# Mutating a minibinder against ribonuclease P protein component 1

The target is ribonuclease P protein component 1 from the TACK group.

Target sequence: MITQNNIFYHELICLQTKVVDSRIKNLVGLSGKVVMETKNMLYIDDGTKVRAVPKKVSVFEFILPSGSSIKLSGVSIVGRPESRLSKMR

Starting binder sequence: SSPELREAERDMREAGISPEDVANLLRDDFGFSDRGIMRVLIHIGRAAASRSLRDPRALERAIREQRLSPGNLFDLLMFVETIAPPSEANLQ

Structure prediction before any mutation:
């Protein structure tokens, strides 16, 4: 169960998300369901296409199963979940 | 600096695409040289300006010379398509 306490080392697949800021401005406002991620990219299905959004230049809002949201800098989620866990103490 | 690159950078900015941040991603995450970065940015700028011709061979050449891993290649191609999708003219 994803919460704000474990989101950093949980798989993000199936979460609803929105790009709330990005240095690549034409990505701002893109929203949809996370369908995949790689070290550097978050893949979001917006209902028509799968979009590849670079994590390190973007800020994301994720909707948790509780219905609440959390805003995360994409820099903080660079890497895959297992890699992010090993970087934490 | 190349007039072609300067035009592409202008076209990218008008489309909301930071050439500097894309260049940094290409260098830092994909390992592109300055020449490879220039070729990719020119490709993106032309697509962003909705020019009638994308140059898929120039992008392919830049990718081939960089010898990207399969995962990095997938990331690059999907990223380029996300920020600068193919025009309908190229599809018809």

All structures and outcomes below were predicted by computer, and none was confirmed by experiment.

1. The starting binder served as the first template, the design to be mutated and used for comparison. Changing its aspartate 21 to glutamate and proline 70 to glutamate made predicted affinity fall sharply. Asp21 had formed a salt bridge with target Arg23, while Pro70, in helix 5, had no regular contact. The candidate could not be placed reliably on the target, and the two mutations could not be judged separately.

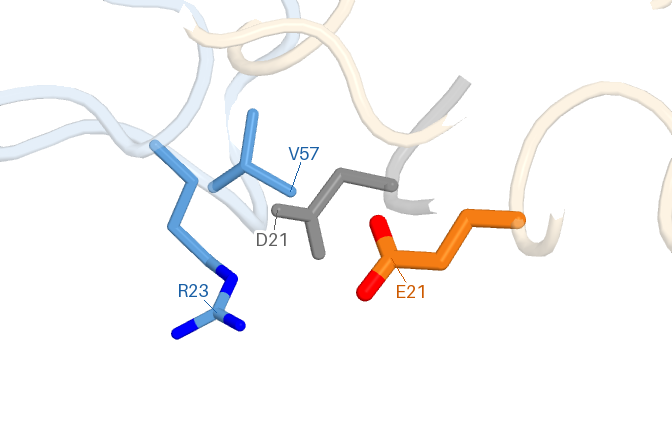
Binder aspartate 21 to glutamate, overlaid on the template's pose, with the old side chain in gray, the new one in orange and target Arg23 and Val57 in blue. Throughout, dashed lines are the polar contacts of just the one model drawn; a bond that most other predictions lack is treated as absent in the text.

2. With leucine 25 changed to arginine and methionine 78 to glutamate, the candidate ranked far worse. Leu25, in helix 2, had rested against target Pro54 and Lys56, and Met78, in helix 5, against target Tyr43 and Val50. No dependable pose emerged. Either new charge may have been poorly suited to its largely nonpolar surroundings, and the template was kept.

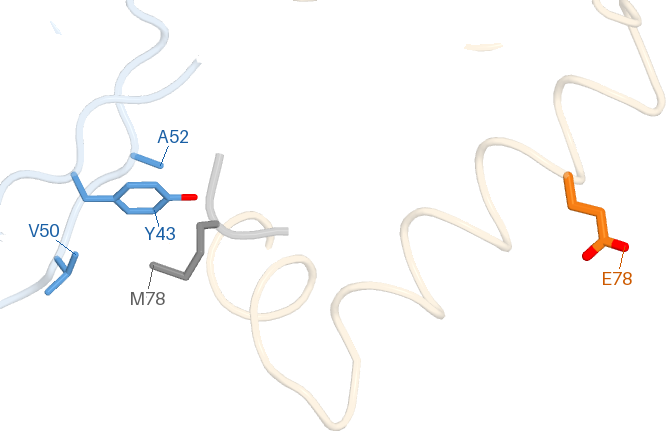
Binder methionine 78 to glutamate, overlaid on the template's pose, with target Tyr43, Val50 and Ala52.

3. The next candidate carried phenylalanine 32 to methionine and methionine 38 to alanine, and the modelled interface improved. Neither position, in a loop and in helix 3 respectively, touched the target consistently before or after. Elsewhere, binder Val22 gained contact with target Ile24 and binder Leu25 lost contact with target Lys56, suggesting an indirect adjustment of helix 2. Both mutations entered the template.

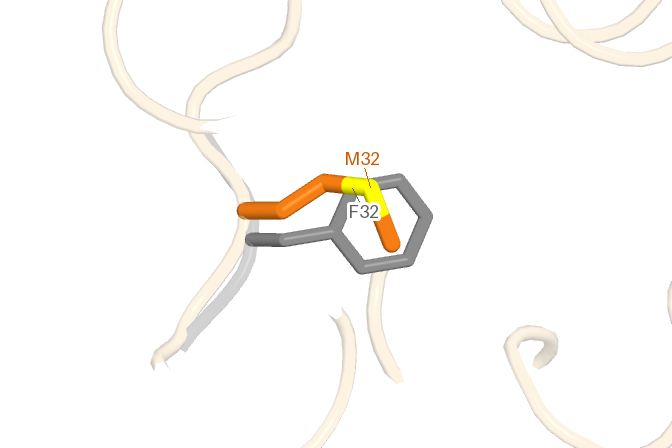
Binder phenylalanine 32 to methionine, with no target residue near enough to show.

4. Mutating isoleucine 83 to glutamate was expected to hurt binding severely. Ile83, in helix 5, had packed against target Leu27 and made a backbone hydrogen bond to target Asn26. With glutamate the model found no convincing pose, probably because a carboxylate is costly to bury against leucine. Isoleucine was retained.

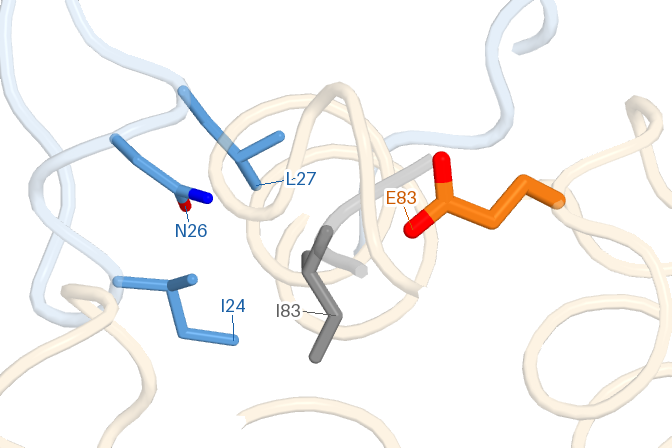
Binder isoleucine 83 to glutamate, overlaid on the template's pose, with target Ile24, Asn26 and Leu27.

5. When glycine 16 was changed to aspartate, predicted affinity rose. The backbone of this loop residue had been hydrogen-bonded to that of target Lys25, and it now paired with the backbone of target Asn26. A negative charge near lysine is plausible chemistry, but no salt bridge appeared, and the contacts left the gain largely unexplained. Asp16 was carried forward.

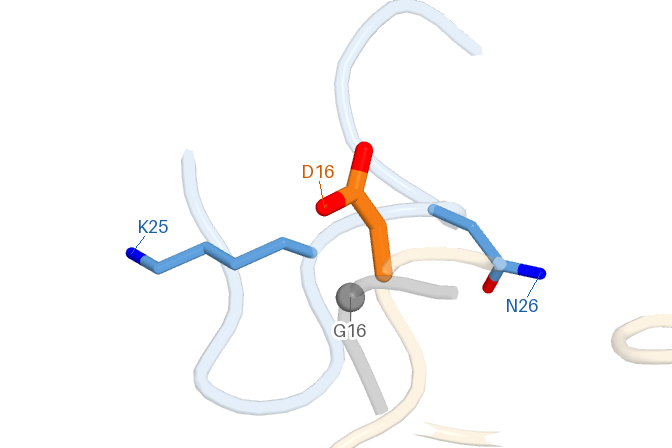
Binder glycine 16 to aspartate, with target Lys25 and Asn26.

6. Aspartate 21 to leucine, together with glutamate 81 to arginine, made the modelled interface deteriorate greatly. Leu21 packed against target Arg23 and Ile24 but could not keep the salt bridge to Arg23. In helix 5, Glu81 had paired with target Lys49, whereas Arg81 found no lasting partner. Repulsion from that lysine, or the combined loss of the charge pairs, may have been responsible. Neither mutation was kept.

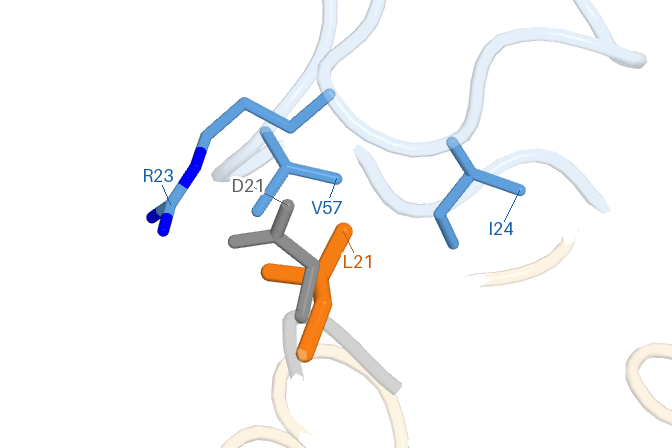
Binder aspartate 21 to leucine, with target Arg23, Ile24 and Val57.

7. A candidate combining aspartate 29 to tyrosine with isoleucine 83 to leucine ranked worse. Tyr29, in helix 2, kept contact with target Asn40 and reached Met41, Pro54 and Lys56, but replaced the salt bridge to Lys56 with a hydrogen bond to its backbone. Leu83 only grazed target Ile24, Asn26 and Leu27. Binder Phe30 also lost target Met41, and binder Phe79 lost target Ile24. The ring's wider reach apparently did not offset these losses, and the template stood.

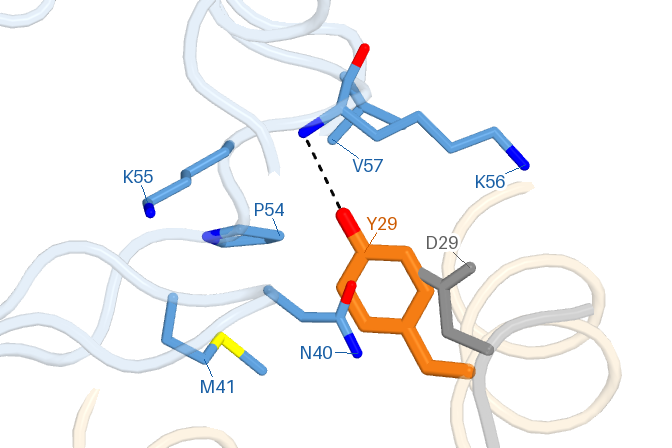
Binder aspartate 29 to tyrosine, with target Asn40, Met41, Pro54 and Lys56 among the residues shown.

8. Changing phenylalanine 74 to histidine and glutamate 81 to serine left predicted affinity about level. Phe74, in helix 5, had packed against target Met36 and Tyr43; histidine kept only Tyr43 but added a hydrogen bond to it. Ser81 gave up the salt bridge to target Lys49, and binder Leu25 picked up target Val57. That bridge therefore seemed dispensable, unless the new contacts compensated for it. The template was unchanged.

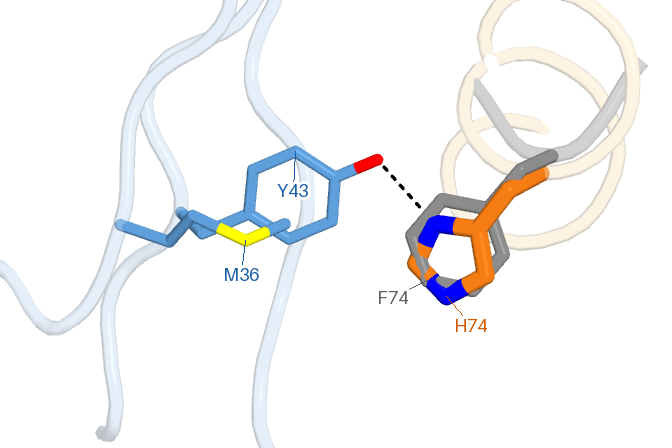
Binder phenylalanine 74 to histidine, with target Met36 and Tyr43.

9. Aspartate 16 to glutamine and methionine 78 to glutamine gave a candidate far less likely to bind, by the model. Gln16 lost the backbone bond to target Asn26, and Gln78 kept target Tyr43 but not Val50. The binder shifted, separating its Phe79 from target Ile24 and its Ile83 from target Asn26 and Leu27. The damage thus extended beyond the mutated sites and could not be assigned to either alone. Both mutations were discarded.

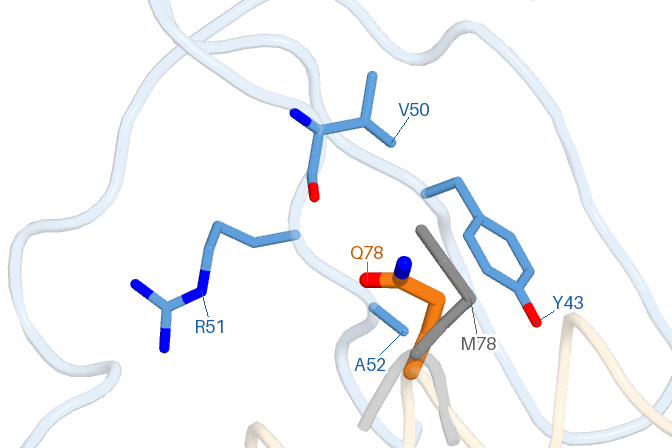
Binder methionine 78 to glutamine, with target Tyr43, Val50, Arg51 and Ala52.

10. Predicted affinity fell steeply on mutating threonine 82 to leucine. Thr82, in helix 5, had lain against target Arg51 and hydrogen-bonded to the backbone of target Ala52. Leucine is bulkier and has no hydroxyl, so it probably crowded this strand while leaving a backbone group unsatisfied. The candidate had no reliable pose, and threonine stayed.

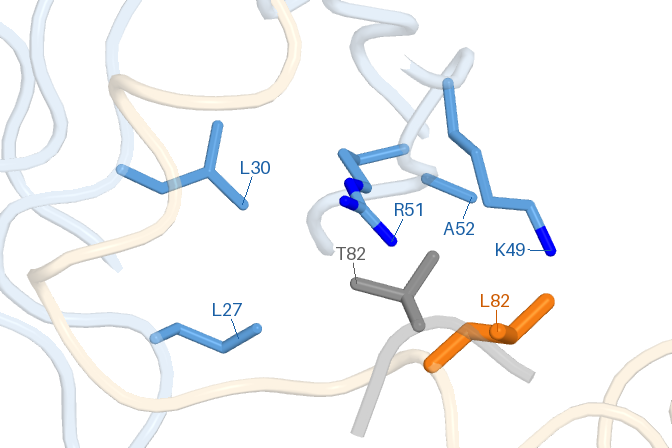
Binder threonine 82 to leucine, overlaid on the template's pose, with target Leu27, Leu30, Lys49, Arg51 and Ala52.

11. The candidate with phenylalanine 74 to isoleucine ranked about the same as the template. Isoleucine lost target Met36 and merely brushed target Tyr43. Together with the histidine result, this suggested that the phenyl ring's packing contributed little, although it looked like a typical hydrophobic anchor. With nothing gained, Phe74 remained.

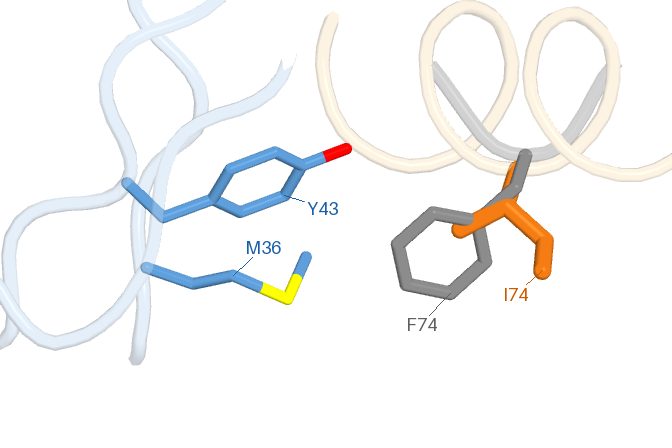
Binder phenylalanine 74 to isoleucine, with target Met36 and Tyr43.

12. Aspartate 21 to glutamate, this time with proline 56 to tryptophan, was expected to help binding. The longer Glu21 preserved the salt bridge to target Arg23 and also reached Ile24. Position 56, in binder helix 4, stayed clear of the target. Binder Ala15 gained a backbone hydrogen bond to target Asn26, and binder Leu25 regained target Lys56. Both mutations joined the template, with the credit undivided. In hindsight, glutamate 70 was the likelier cause of trouble in candidate 1, although the template had since changed.

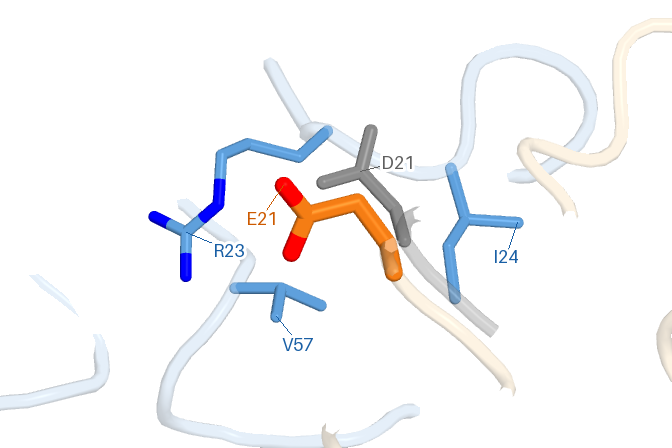
Binder aspartate 21 to glutamate, with target Arg23, Ile24 and Val57.

13. Returning aspartate 16 to glycine while changing methionine 32 to leucine made little difference to the modelled interface. Gly16 lost the packing that aspartate now made against target Lys25 and Asn26, but kept the backbone hydrogen bonds to both. Leu32, like methionine, had no regular target contact. In this template the main chain at position 16 appeared to matter more than the side chain. Neither mutation was adopted.

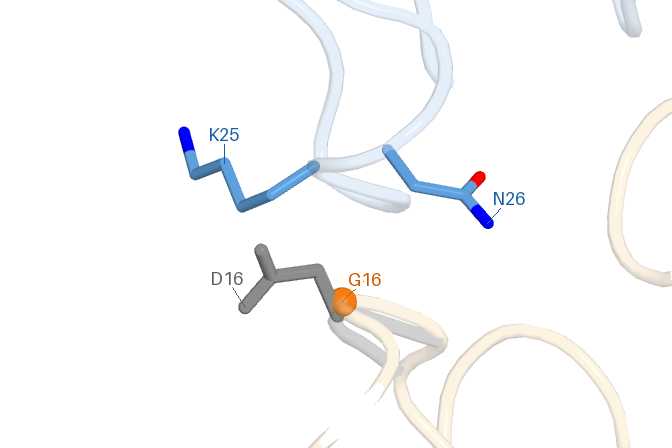
Binder aspartate 16 to glycine, with target Lys25 and Asn26.

14. With methionine 78 changed to lysine and glutamate 88 to arginine, predicted affinity held steady. Lys78 packed against target Tyr43 but lost Val50, while position 88, in the terminal loop, remained unengaged. Lysine's hydrocarbon stem may have partly stood in for methionine. Since glutamine had also lost Val50, that loss alone was unlikely to explain candidate 9. The template was retained.

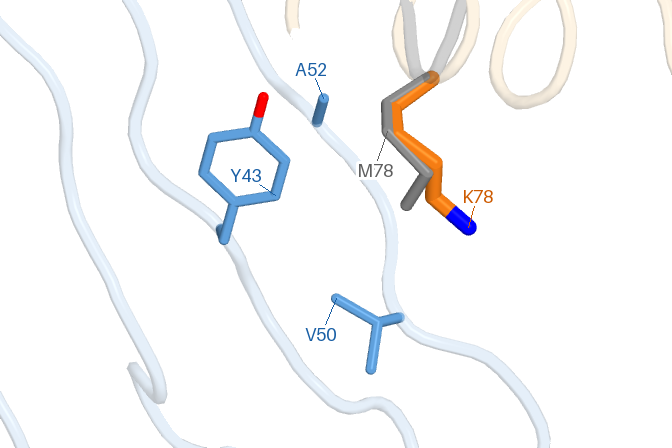
Binder methionine 78 to lysine, with target Tyr43, Val50 and Ala52.

15. Aspartate 16 to glutamate and glutamate 88 to aspartate produced no appreciable change in rank. Glu16 reproduced both the backbone bonds and the packing with target Lys25 and Asn26, and Asp88 stayed away from the interface. The loop seemed to have room for a longer acidic side chain, but the template was left as it was.

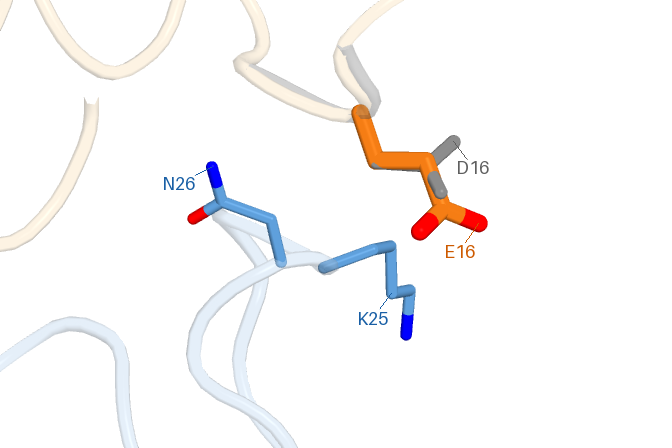
Binder aspartate 16 to glutamate, with target Lys25 and Asn26.

16. Mutating glutamate 21 to glutamine was expected neither to help nor to hurt. The neutral amide lost the salt bridge to target Arg23 but still packed against Arg23 and Ile24. The charge was therefore probably not essential, and losing it was unlikely to be the whole explanation for candidate 6. Glu21 was kept.

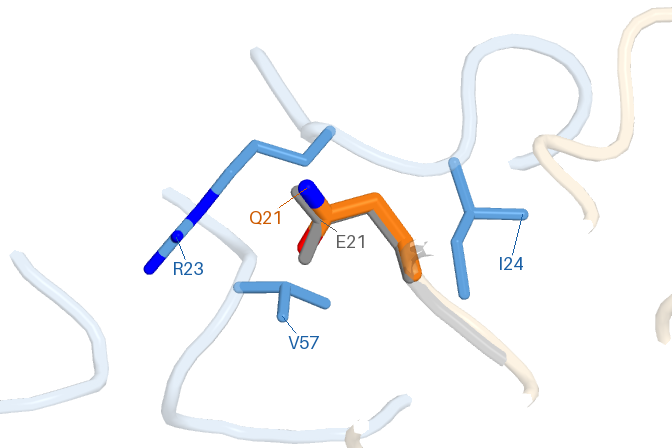
Binder glutamate 21 to glutamine, with target Arg23, Ile24 and Val57.

17. A candidate bearing isoleucine 83 to valine and leucine 91 to isoleucine was about as likely to bind as the template, by the model. Val83 kept the backbone hydrogen bond to target Asn26 and packed against Asn26 and Leu27. Position 91, in the terminal loop, made no consistent contact either way. Valine shares isoleucine's branching at the beta carbon, which may be why it preserved contacts that leucine had loosened. The template stood.

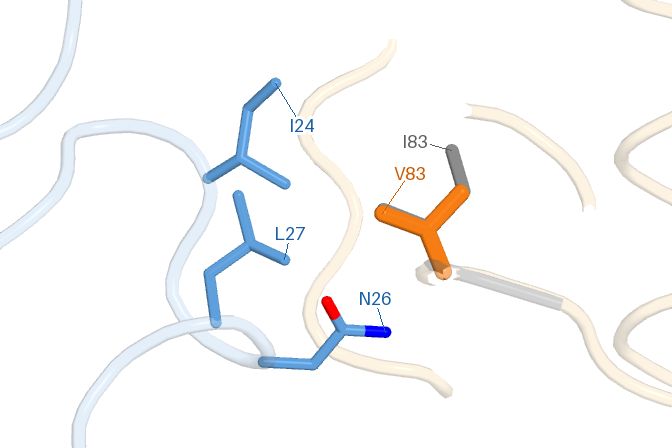
Binder isoleucine 83 to valine, with target Ile24, Asn26 and Leu27.

18. Alanine 15 to leucine, paired with glutamate 88 to lysine, left the modelled interface about as good as before. Ala15, in helix 1, had made a backbone hydrogen bond to target Asn26, which leucine only skimmed. Lys88 had no lasting target contact. The bond from position 15 thus appeared to be optional, and neither mutation was carried forward.

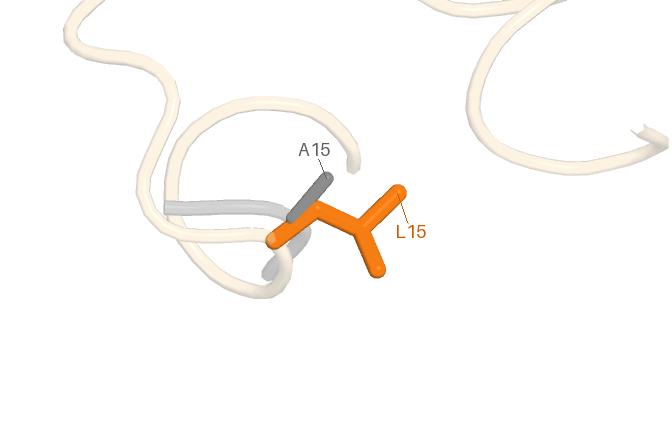
Binder alanine 15 to leucine, with no target residue near enough to show.

The best design overall was candidate 12, which ranked far better than the starting binder and had a confidently predicted interface. It carried glycine 16 to aspartate, aspartate 21 to glutamate, phenylalanine 32 to methionine, methionine 38 to alanine and proline 56 to tryptophan.

Final binder sequence: SSPELREAERDMREADISPEEVANLLRDDFGMSDRGIARVLIHIGRAAASRSLRDWRALERAIREQRLSPGNLFDLLMFVETIAPPSEANLQ

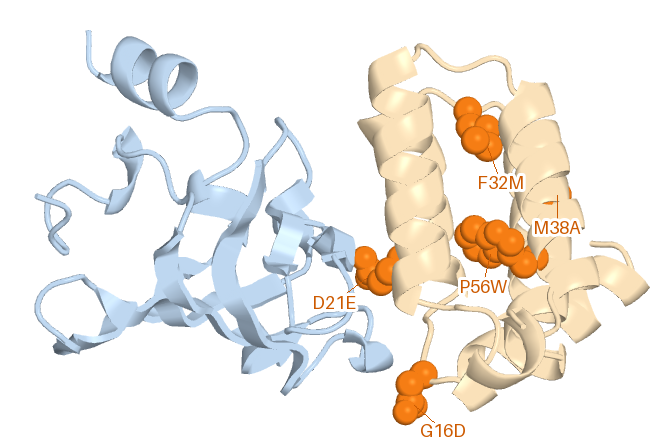
The final complex, with the target in pale blue, the binder in pale orange and the side chains that differ from the start as orange spheres.

For this target, the predictions favored preserving binder helix 5, where single mutations gave the clearest evidence. Position 82 preferred threonine, small and able to hydrogen-bond to the backbone of target Ala52. Position 83 suited a beta-branched hydrophobe, isoleucine or valine, against target Leu27. Position 74 was permissive, and position 78 accepted methionine or lysine beside target Tyr43. Binder Asp75, hydrogen-bonded to target Thr38 and Tyr43, and binder Phe79 and Phe30, packed against target Met41, also carried the interface but were never mutated.

Around this core, the predictions favored a binder loop that paired its backbone with target Lys25 and Asn26, using aspartate, glutamate or glycine at position 16. Glutamate or glutamine served at position 21 against target Arg23 and Ile24. Binder Leu25 against target Pro54, and binder Asp29 paired with target Lys56, were best left in place on the available evidence.

The predictions argued most clearly against leucine at binder position 82 and glutamate at 83. Glutamine at 16, leucine at 21, arginine at 25 or 81, tyrosine at 29, glutamate at 70, glutamate or glutamine at 78 and leucine at 83 also called for caution, although each was seen only in a double mutant that ranked worse.